# An antibody Fv against a Neisseria periplasmic protein

The surface covered by the binder in this study comprised a helix of a Neisseria periplasmic protein, its C-terminal strand and a few loop residues. It offered a mixture of hydrophobic, small polar and positively charged side chains.

Target sequence: MNKRTGTVFLTVLSLVLSPMAVSKEKSINIAEDTSGLPAALSENLARTSLSMGVKEPVNIRSSNEGGNRYAVVSGSSSTSCKIKLSKDDQPKILGVSCK

Starting Fv: VH: EVQLVQSGAEVKKPGSSVKVSCKASGGTFSNSFISWVRQAPGQGLEWMGAIFPFLGLTNYAQKFQGRVTITADESTSTAYMELSSLRSEDTAVYYCARRKEGTRALLYWGQGTLVTVSS VL: NFMLTQPHSVSESPGKTVTISCTRSSGSDDDDPVQWYQQRPGSAPTTVIYEDDKRPSGVPDRFSGSIDSSSNSASLTISGLKTEDEADYYCQSNLGVNFFMVFGGGTKLTVL

All structures and binding outcomes described here came from prediction, and none was measured. Binder residues carry H: for the heavy chain or L: for the light chain and are numbered sequentially along each, while target residues have no prefix. Each mutant was made from the running best and compared with it.

## 1. L:Phe99 to Tyr

The predicted verdict on L:Phe99 to Tyr was that it was inconsequential. The substitution added a hydroxyl to a ring in CDR-L3, but neither the starting Fv nor the mutant could be placed reliably on the target, so there were no contacts to compare. The starting design remained the running best.

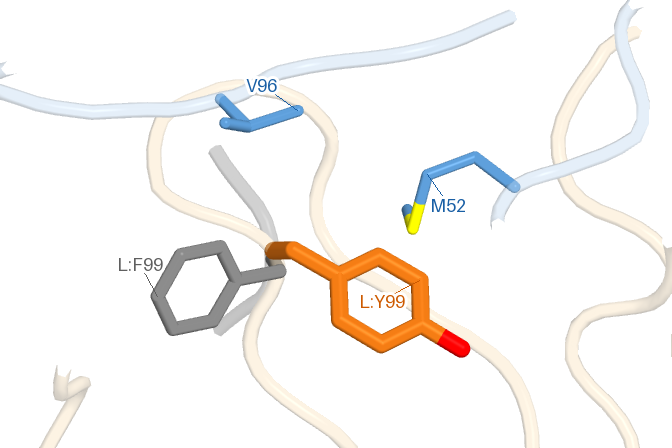
L:Phe99 to Tyr is shown with Met52 and Val96, with the old side chain gray, the new one orange and target residues blue. Dashes in these pictures mark polar contacts in a single prediction; the discussion ignores those that don't recur across predictions.

## 2. H:Arg104 to Gln and L:Asp32 to Tyr

Modelling estimated that H:Arg104 to Gln together with L:Asp32 to Tyr boosted binding. A defined pose emerged, in which H:Gln104 of CDR-H3 lay against Cys98 and hydrogen-bonded to its backbone, while L:Tyr32 of CDR-L1 hydrogen-bonded to Ser97. Neutral polar groups may have suited the end of the strand better than the original charges, although neither substitution could be credited separately. Both were carried forward.

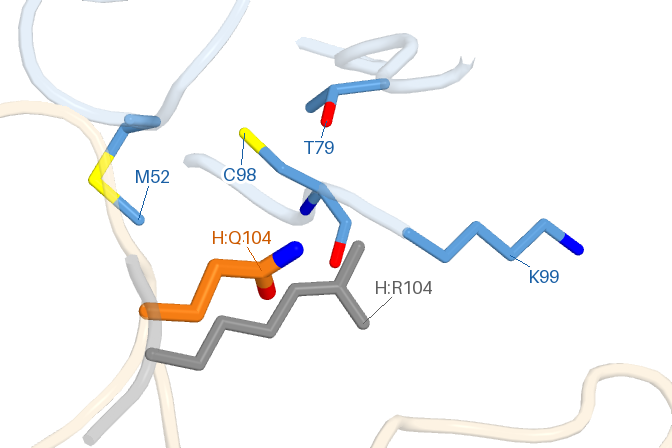
H:Arg104 to Gln is shown with Met52, Thr79, Cys98 and Lys99.

## 3. L:Val97 to Asp

Assessed against the target, L:Val97 to Asp gave a predicted gain in affinity. This CDR-L3 valine had rested on Ser97, whereas aspartate only grazed Val96 and Ser97. Its neighbour L:Asn98, however, gained packing on Met52 and Ser97 and a hydrogen bond to the Cys98 backbone. These apparently outweighed the loss of the H:Asn31 backbone bond to Ser51 and the L:Phe99 contact with Met52. The aspartate was kept.

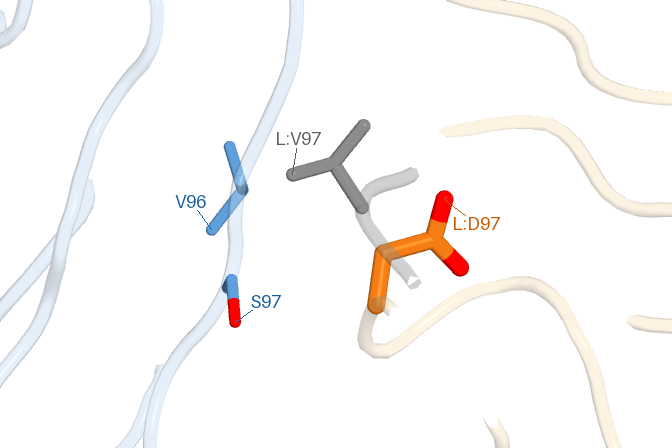
L:Val97 to Asp is shown with Val96 and Ser97.

## 4. H:Gly102 to Leu

H:Gly102 to Leu was flagged as possibly neutral for predicted affinity. In CDR-H3, glycine had formed a backbone-to-backbone hydrogen bond with Ser51. The mutant adopted a different pose, with leucine against Lys82, Gly95, Val96 and Ser97 and its backbone bonded to Lys84. The tie therefore did not show that leucine fitted the original arrangement, and glycine stayed.

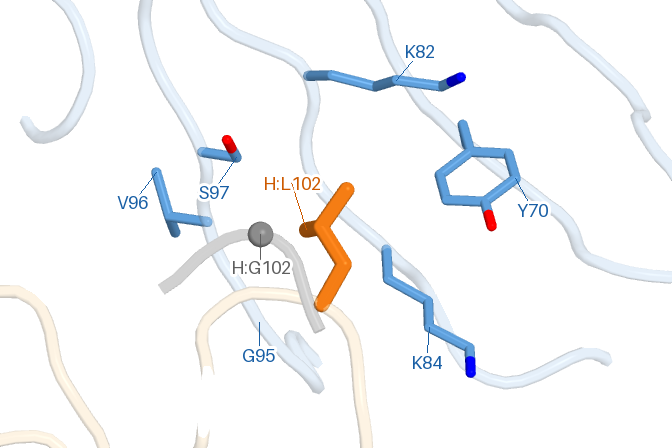
H:Gly102 to Leu is shown with Lys82, Lys84, Gly95, Val96 and Ser97, with the old binder laid onto the new pose.

## 5. L:Asp97 to Ala

What L:Asp97 to Ala did, in essence, was reduce predicted binding. Alanine brushed Val96 and Ser97 as lightly as aspartate had, but the pose shifted. L:Pro33 met Lys99, while L:Asn98 lost its contacts with Met52, Ser97 and Cys98. Since those contacts appeared with neither valine nor alanine, aspartate probably acted by positioning its neighbour. It was retained.

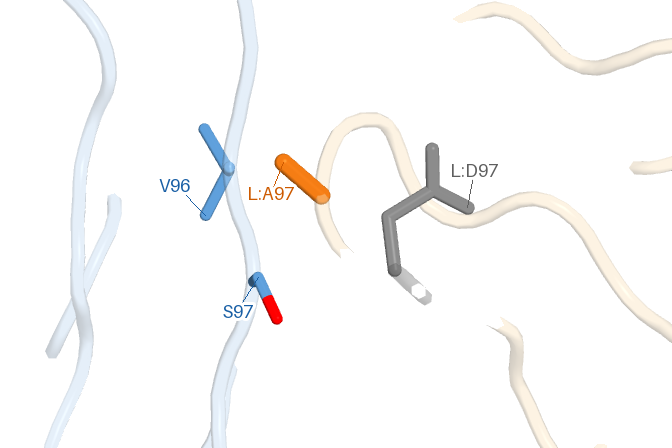
L:Asp97 to Ala is shown with Val96 and Ser97.

## 6. H:Leu55 to Ser

For H:Leu55 to Ser, the computed verdict was detrimental. This CDR-H2 leucine had packed against Ile93, whereas the small, polar serine only skimmed Asn44. H:Leu57 picked up Ile93, and H:Glu101 lost its contact with Ser51. The site seemed to prefer a hydrophobic side chain, and leucine stayed.

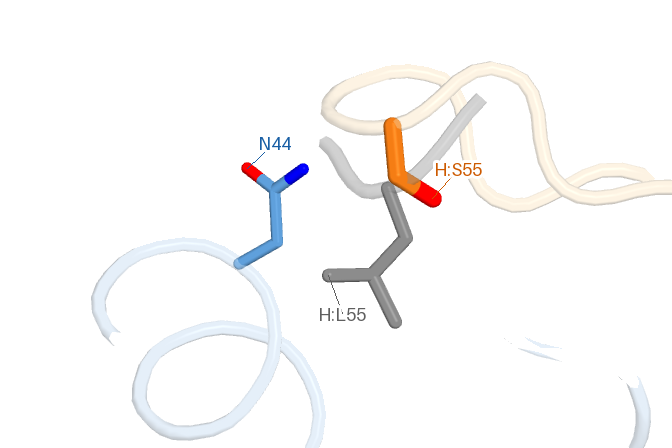
H:Leu55 to Ser is shown with Asn44, with the old binder laid onto the new pose.

## 7. H:Phe52 to Asn

The model estimated that H:Phe52 to Asn left binding about the same. The CDR-H2 ring had rested on Thr48, and asparagine found no lasting partner. A new contact between H:Phe33 and Val96 may have compensated. The running best was unchanged.

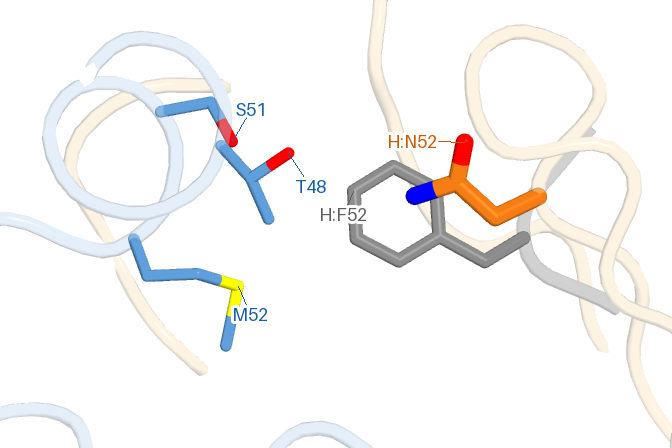
H:Phe52 to Asn is shown with Thr48, Ser51 and Met52.

## 8. H:Leu57 to Val

The H:Leu57 to Val mutant showed a loss in computed affinity for the target. Leucine had reached from CDR-H2 to Leu94, but valine, one carbon shorter, made only glancing contact with Ile93. The shorter reach probably cost more than was recovered by H:Leu55 meeting Asn44 and H:Arg99 bonding to Ser51. Valine was discarded.

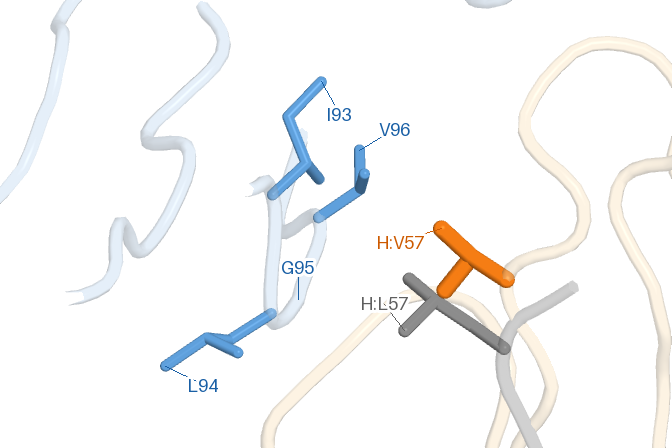
H:Leu57 to Val is shown with Ile93, Leu94, Gly95 and Val96.

## 9. H:Thr103 to Gln

Prediction flagged H:Thr103 to Gln as a possible affinity gain. Both residues at this CDR-H3 position lay at the fringe of Ser51 and Met52, so their own contacts did not explain the result. The benefit may have been indirect, as H:Phe33 now packed against Val96 and H:Gln104 against Lys99. This mutant became the running best.

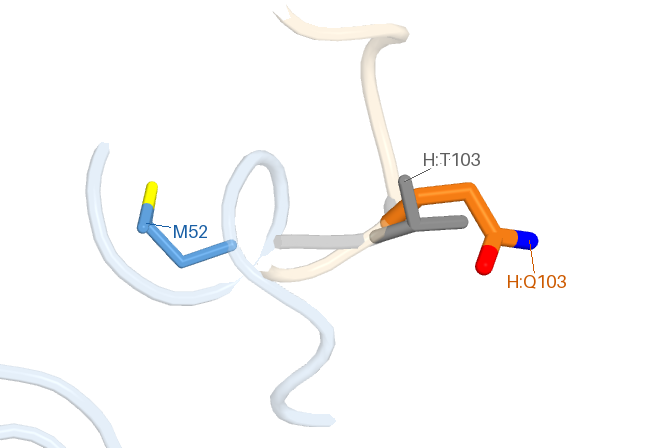
H:Thr103 to Gln is shown with Met52.

## 10. H:Gly102 to Gln

The predicted verdict on H:Gly102 to Gln was strongly detrimental. Glutamine held no stable contact, and both the glycine's bond and that of H:Arg99 to the Ser51 backbone disappeared. Leucine had also given up the glycine's bond, though in a different pose that apparently compensated. Close approach to Ser51 thus seemed to require a residue without a side chain, and glycine was kept.

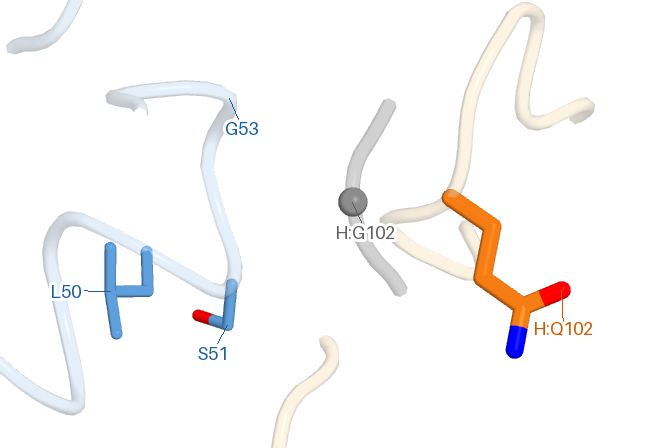
H:Gly102 to Gln is shown with Leu50, Ser51 and Gly53.

## 11. H:Leu57 to Phe and L:Tyr32 to Asn

Modelling estimated that H:Leu57 to Phe with L:Tyr32 to Asn greatly diminished binding. Phenylalanine preserved the Leu94 contact and added Gly95. Asparagine lost the tyrosine's hydrogen bond to Ser97 and scarcely reached Lys99, on which the ring had lain. L:Asp31 gained a salt bridge to Lys99, but H:Arg99 lost its bond to the Ser51 backbone. This mutant alone could not apportion the damage, and neither substitution was kept.

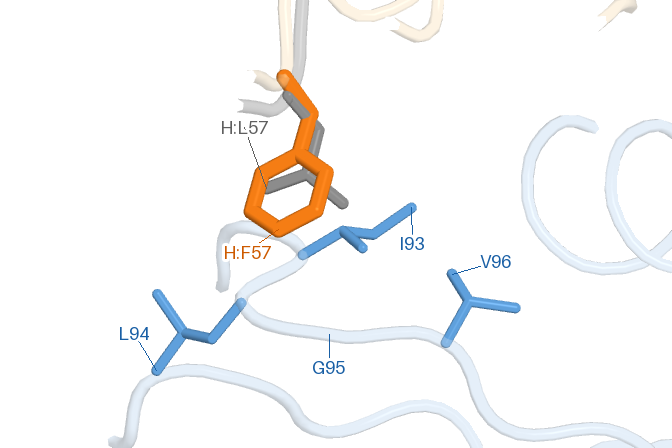
H:Leu57 to Phe is shown with Ile93, Leu94, Gly95 and Val96.

## 12. H:Asn31 to Asp

Assessed against the target, H:Asn31 to Asp gave a gain in predicted affinity. In CDR-H1, a hydrogen bond to Arg47 became a salt bridge, with no other contacts changed. Because the two side chains are nearly the same shape, charge complementarity was the likely cause. The aspartate was carried forward.

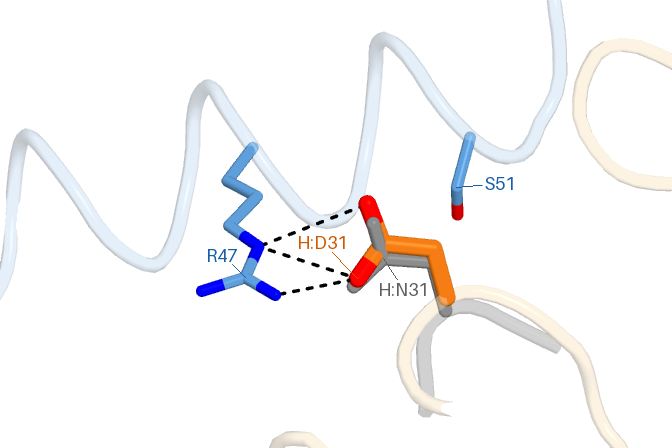
H:Asn31 to Asp is shown with Arg47 and Ser51.

## 13. H:Phe52 to Tyr and H:Leu57 to Pro

H:Phe52 to Tyr combined with H:Leu57 to Pro was flagged for a large predicted affinity loss. Tyrosine stayed against Thr48 and added a hydrogen bond to it. Proline gave up Leu94 for a marginal contact with Ile93, while H:Leu55 met Asn44. Lost packing and proline's constrained backbone were plausible causes, but the two substitutions were confounded. The pair was rejected.

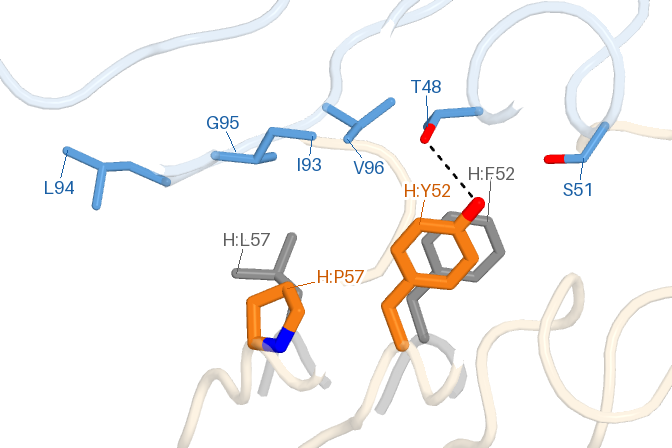
H:Leu57 to Pro and H:Phe52 to Tyr are shown with Thr48, Ser51 and Ile93 through Val96.

## 14. H:Leu57 to Phe

What H:Leu57 to Phe did on its own was sharply reduce predicted binding. The ring contacted Ile93 as well as Leu94, and H:Leu55 gained Asn44, so the contacts did not account for the loss. With valine also disfavoured, leucine's particular shape appeared to matter, and it stayed. Phenylalanine could have sufficed to impair mutant 11, leaving the effect of L:Tyr32 to Asn unresolved.

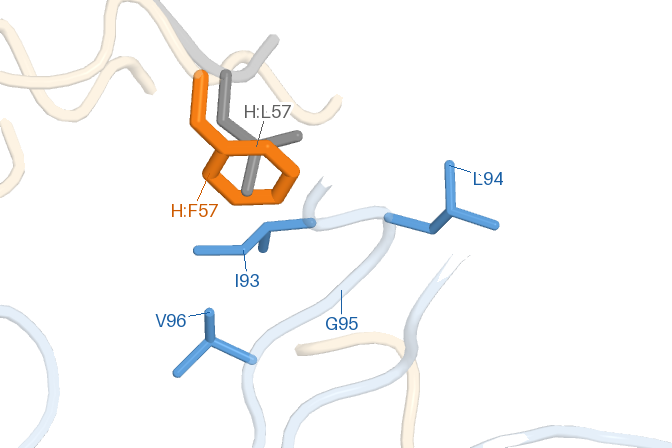
H:Leu57 to Phe is shown with Ile93, Leu94, Gly95 and Val96.

## 15. H:Phe52 to Tyr

For H:Phe52 to Tyr alone, the computed verdict was beneficial. The ring kept its packing on Thr48 and gained a hydrogen bond to it, presumably through the new hydroxyl. Threonine offers both a methyl and a hydroxyl, which tyrosine seemed to match better than phenylalanine or asparagine. The result pointed to proline as the liability in mutant 13. Tyrosine joined the running best.

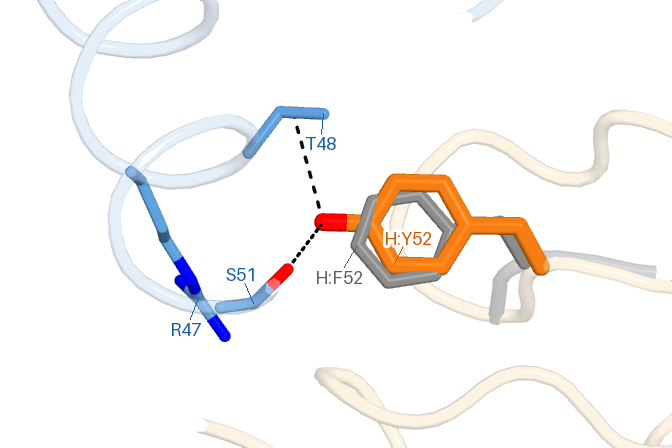
H:Phe52 to Tyr is shown with Arg47, Thr48 and Ser51.

## 16. H:Arg99 to Thr

The model estimated that H:Arg99 to Thr greatly diminished binding. This CDR-H3 arginine had lain against Met52 and bonded to the Ser51 backbone, whereas threonine, probably too short, made no persistent contact. The H:Tyr52 bond to Thr48 also vanished, as did the packing of H:Phe33 on Val96 and H:Gln104 on Lys99. New contacts from H:Asp31 to Ser51 and from H:Gln104 to Met52 evidently fell short of compensating. Arginine was retained.

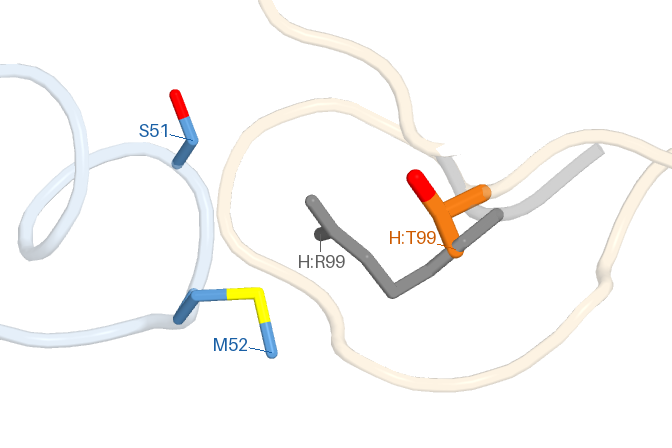
H:Arg99 to Thr is shown with Ser51 and Met52.

## The final design and the target's preferences

Mutant 15 was the overall best, with a confidently modelled interface and far better predicted binding than the start. Its new residues were H:Asp31, H:Tyr52, H:Gln103, H:Gln104, L:Tyr32 and L:Asp97.

Final Fv: VH: EVQLVQSGAEVKKPGSSVKVSCKASGGTFSDSFISWVRQAPGQGLEWMGAIYPFLGLTNYAQKFQGRVTITADESTSTAYMELSSLRSEDTAVYYCARRKEGQQALLYWGQGTLVTVSS VL: NFMLTQPHSVSESPGKTVTISCTRSSGSDDDYPVQWYQQRPGSAPTTVIYEDDKRPSGVPDRFSGSIDSSSNSASLTISGLKTEDEADYYCQSNLGDNFFMVFGGGTKLTVL

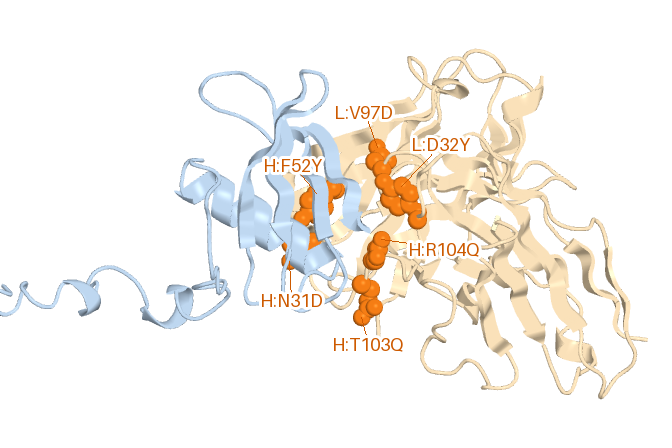
The final complex is shown with the target pale blue, the binder pale orange and the side chains that differ from the start as orange spheres.

Along the helix, the predictions favoured a carboxylate at H:31 facing Arg47 and a hydroxyl-bearing ring at H:52 on Thr48. They also favoured the long H:Arg99 and the minimal H:Gly102, both bonded to the Ser51 backbone. H:Phe33 on Met52 and Val96, and H:Phe54 on Asn44 and Arg47, supplied further packing but were never varied.

Along the strand, they favoured leucines at H:55 and H:57 against Ile93 and Leu94, followed by hydrogen-bonding partners for Val96 through Cys98 in L:Asn98, L:Tyr32 and H:Gln104. L:Asp30, also never varied, paired with Lys99. L:Asp97 and H:Gln103 were preferred despite little direct contact, probably for their effects on neighbours.

The predictions argued against serine at H:55, alanine at L:97, and a shorter, aromatic or proline residue at H:57. They also weighed heavily against glutamine at H:102 and threonine at H:99, each of which cost CDR-H3 hydrogen bonding to the Ser51 backbone.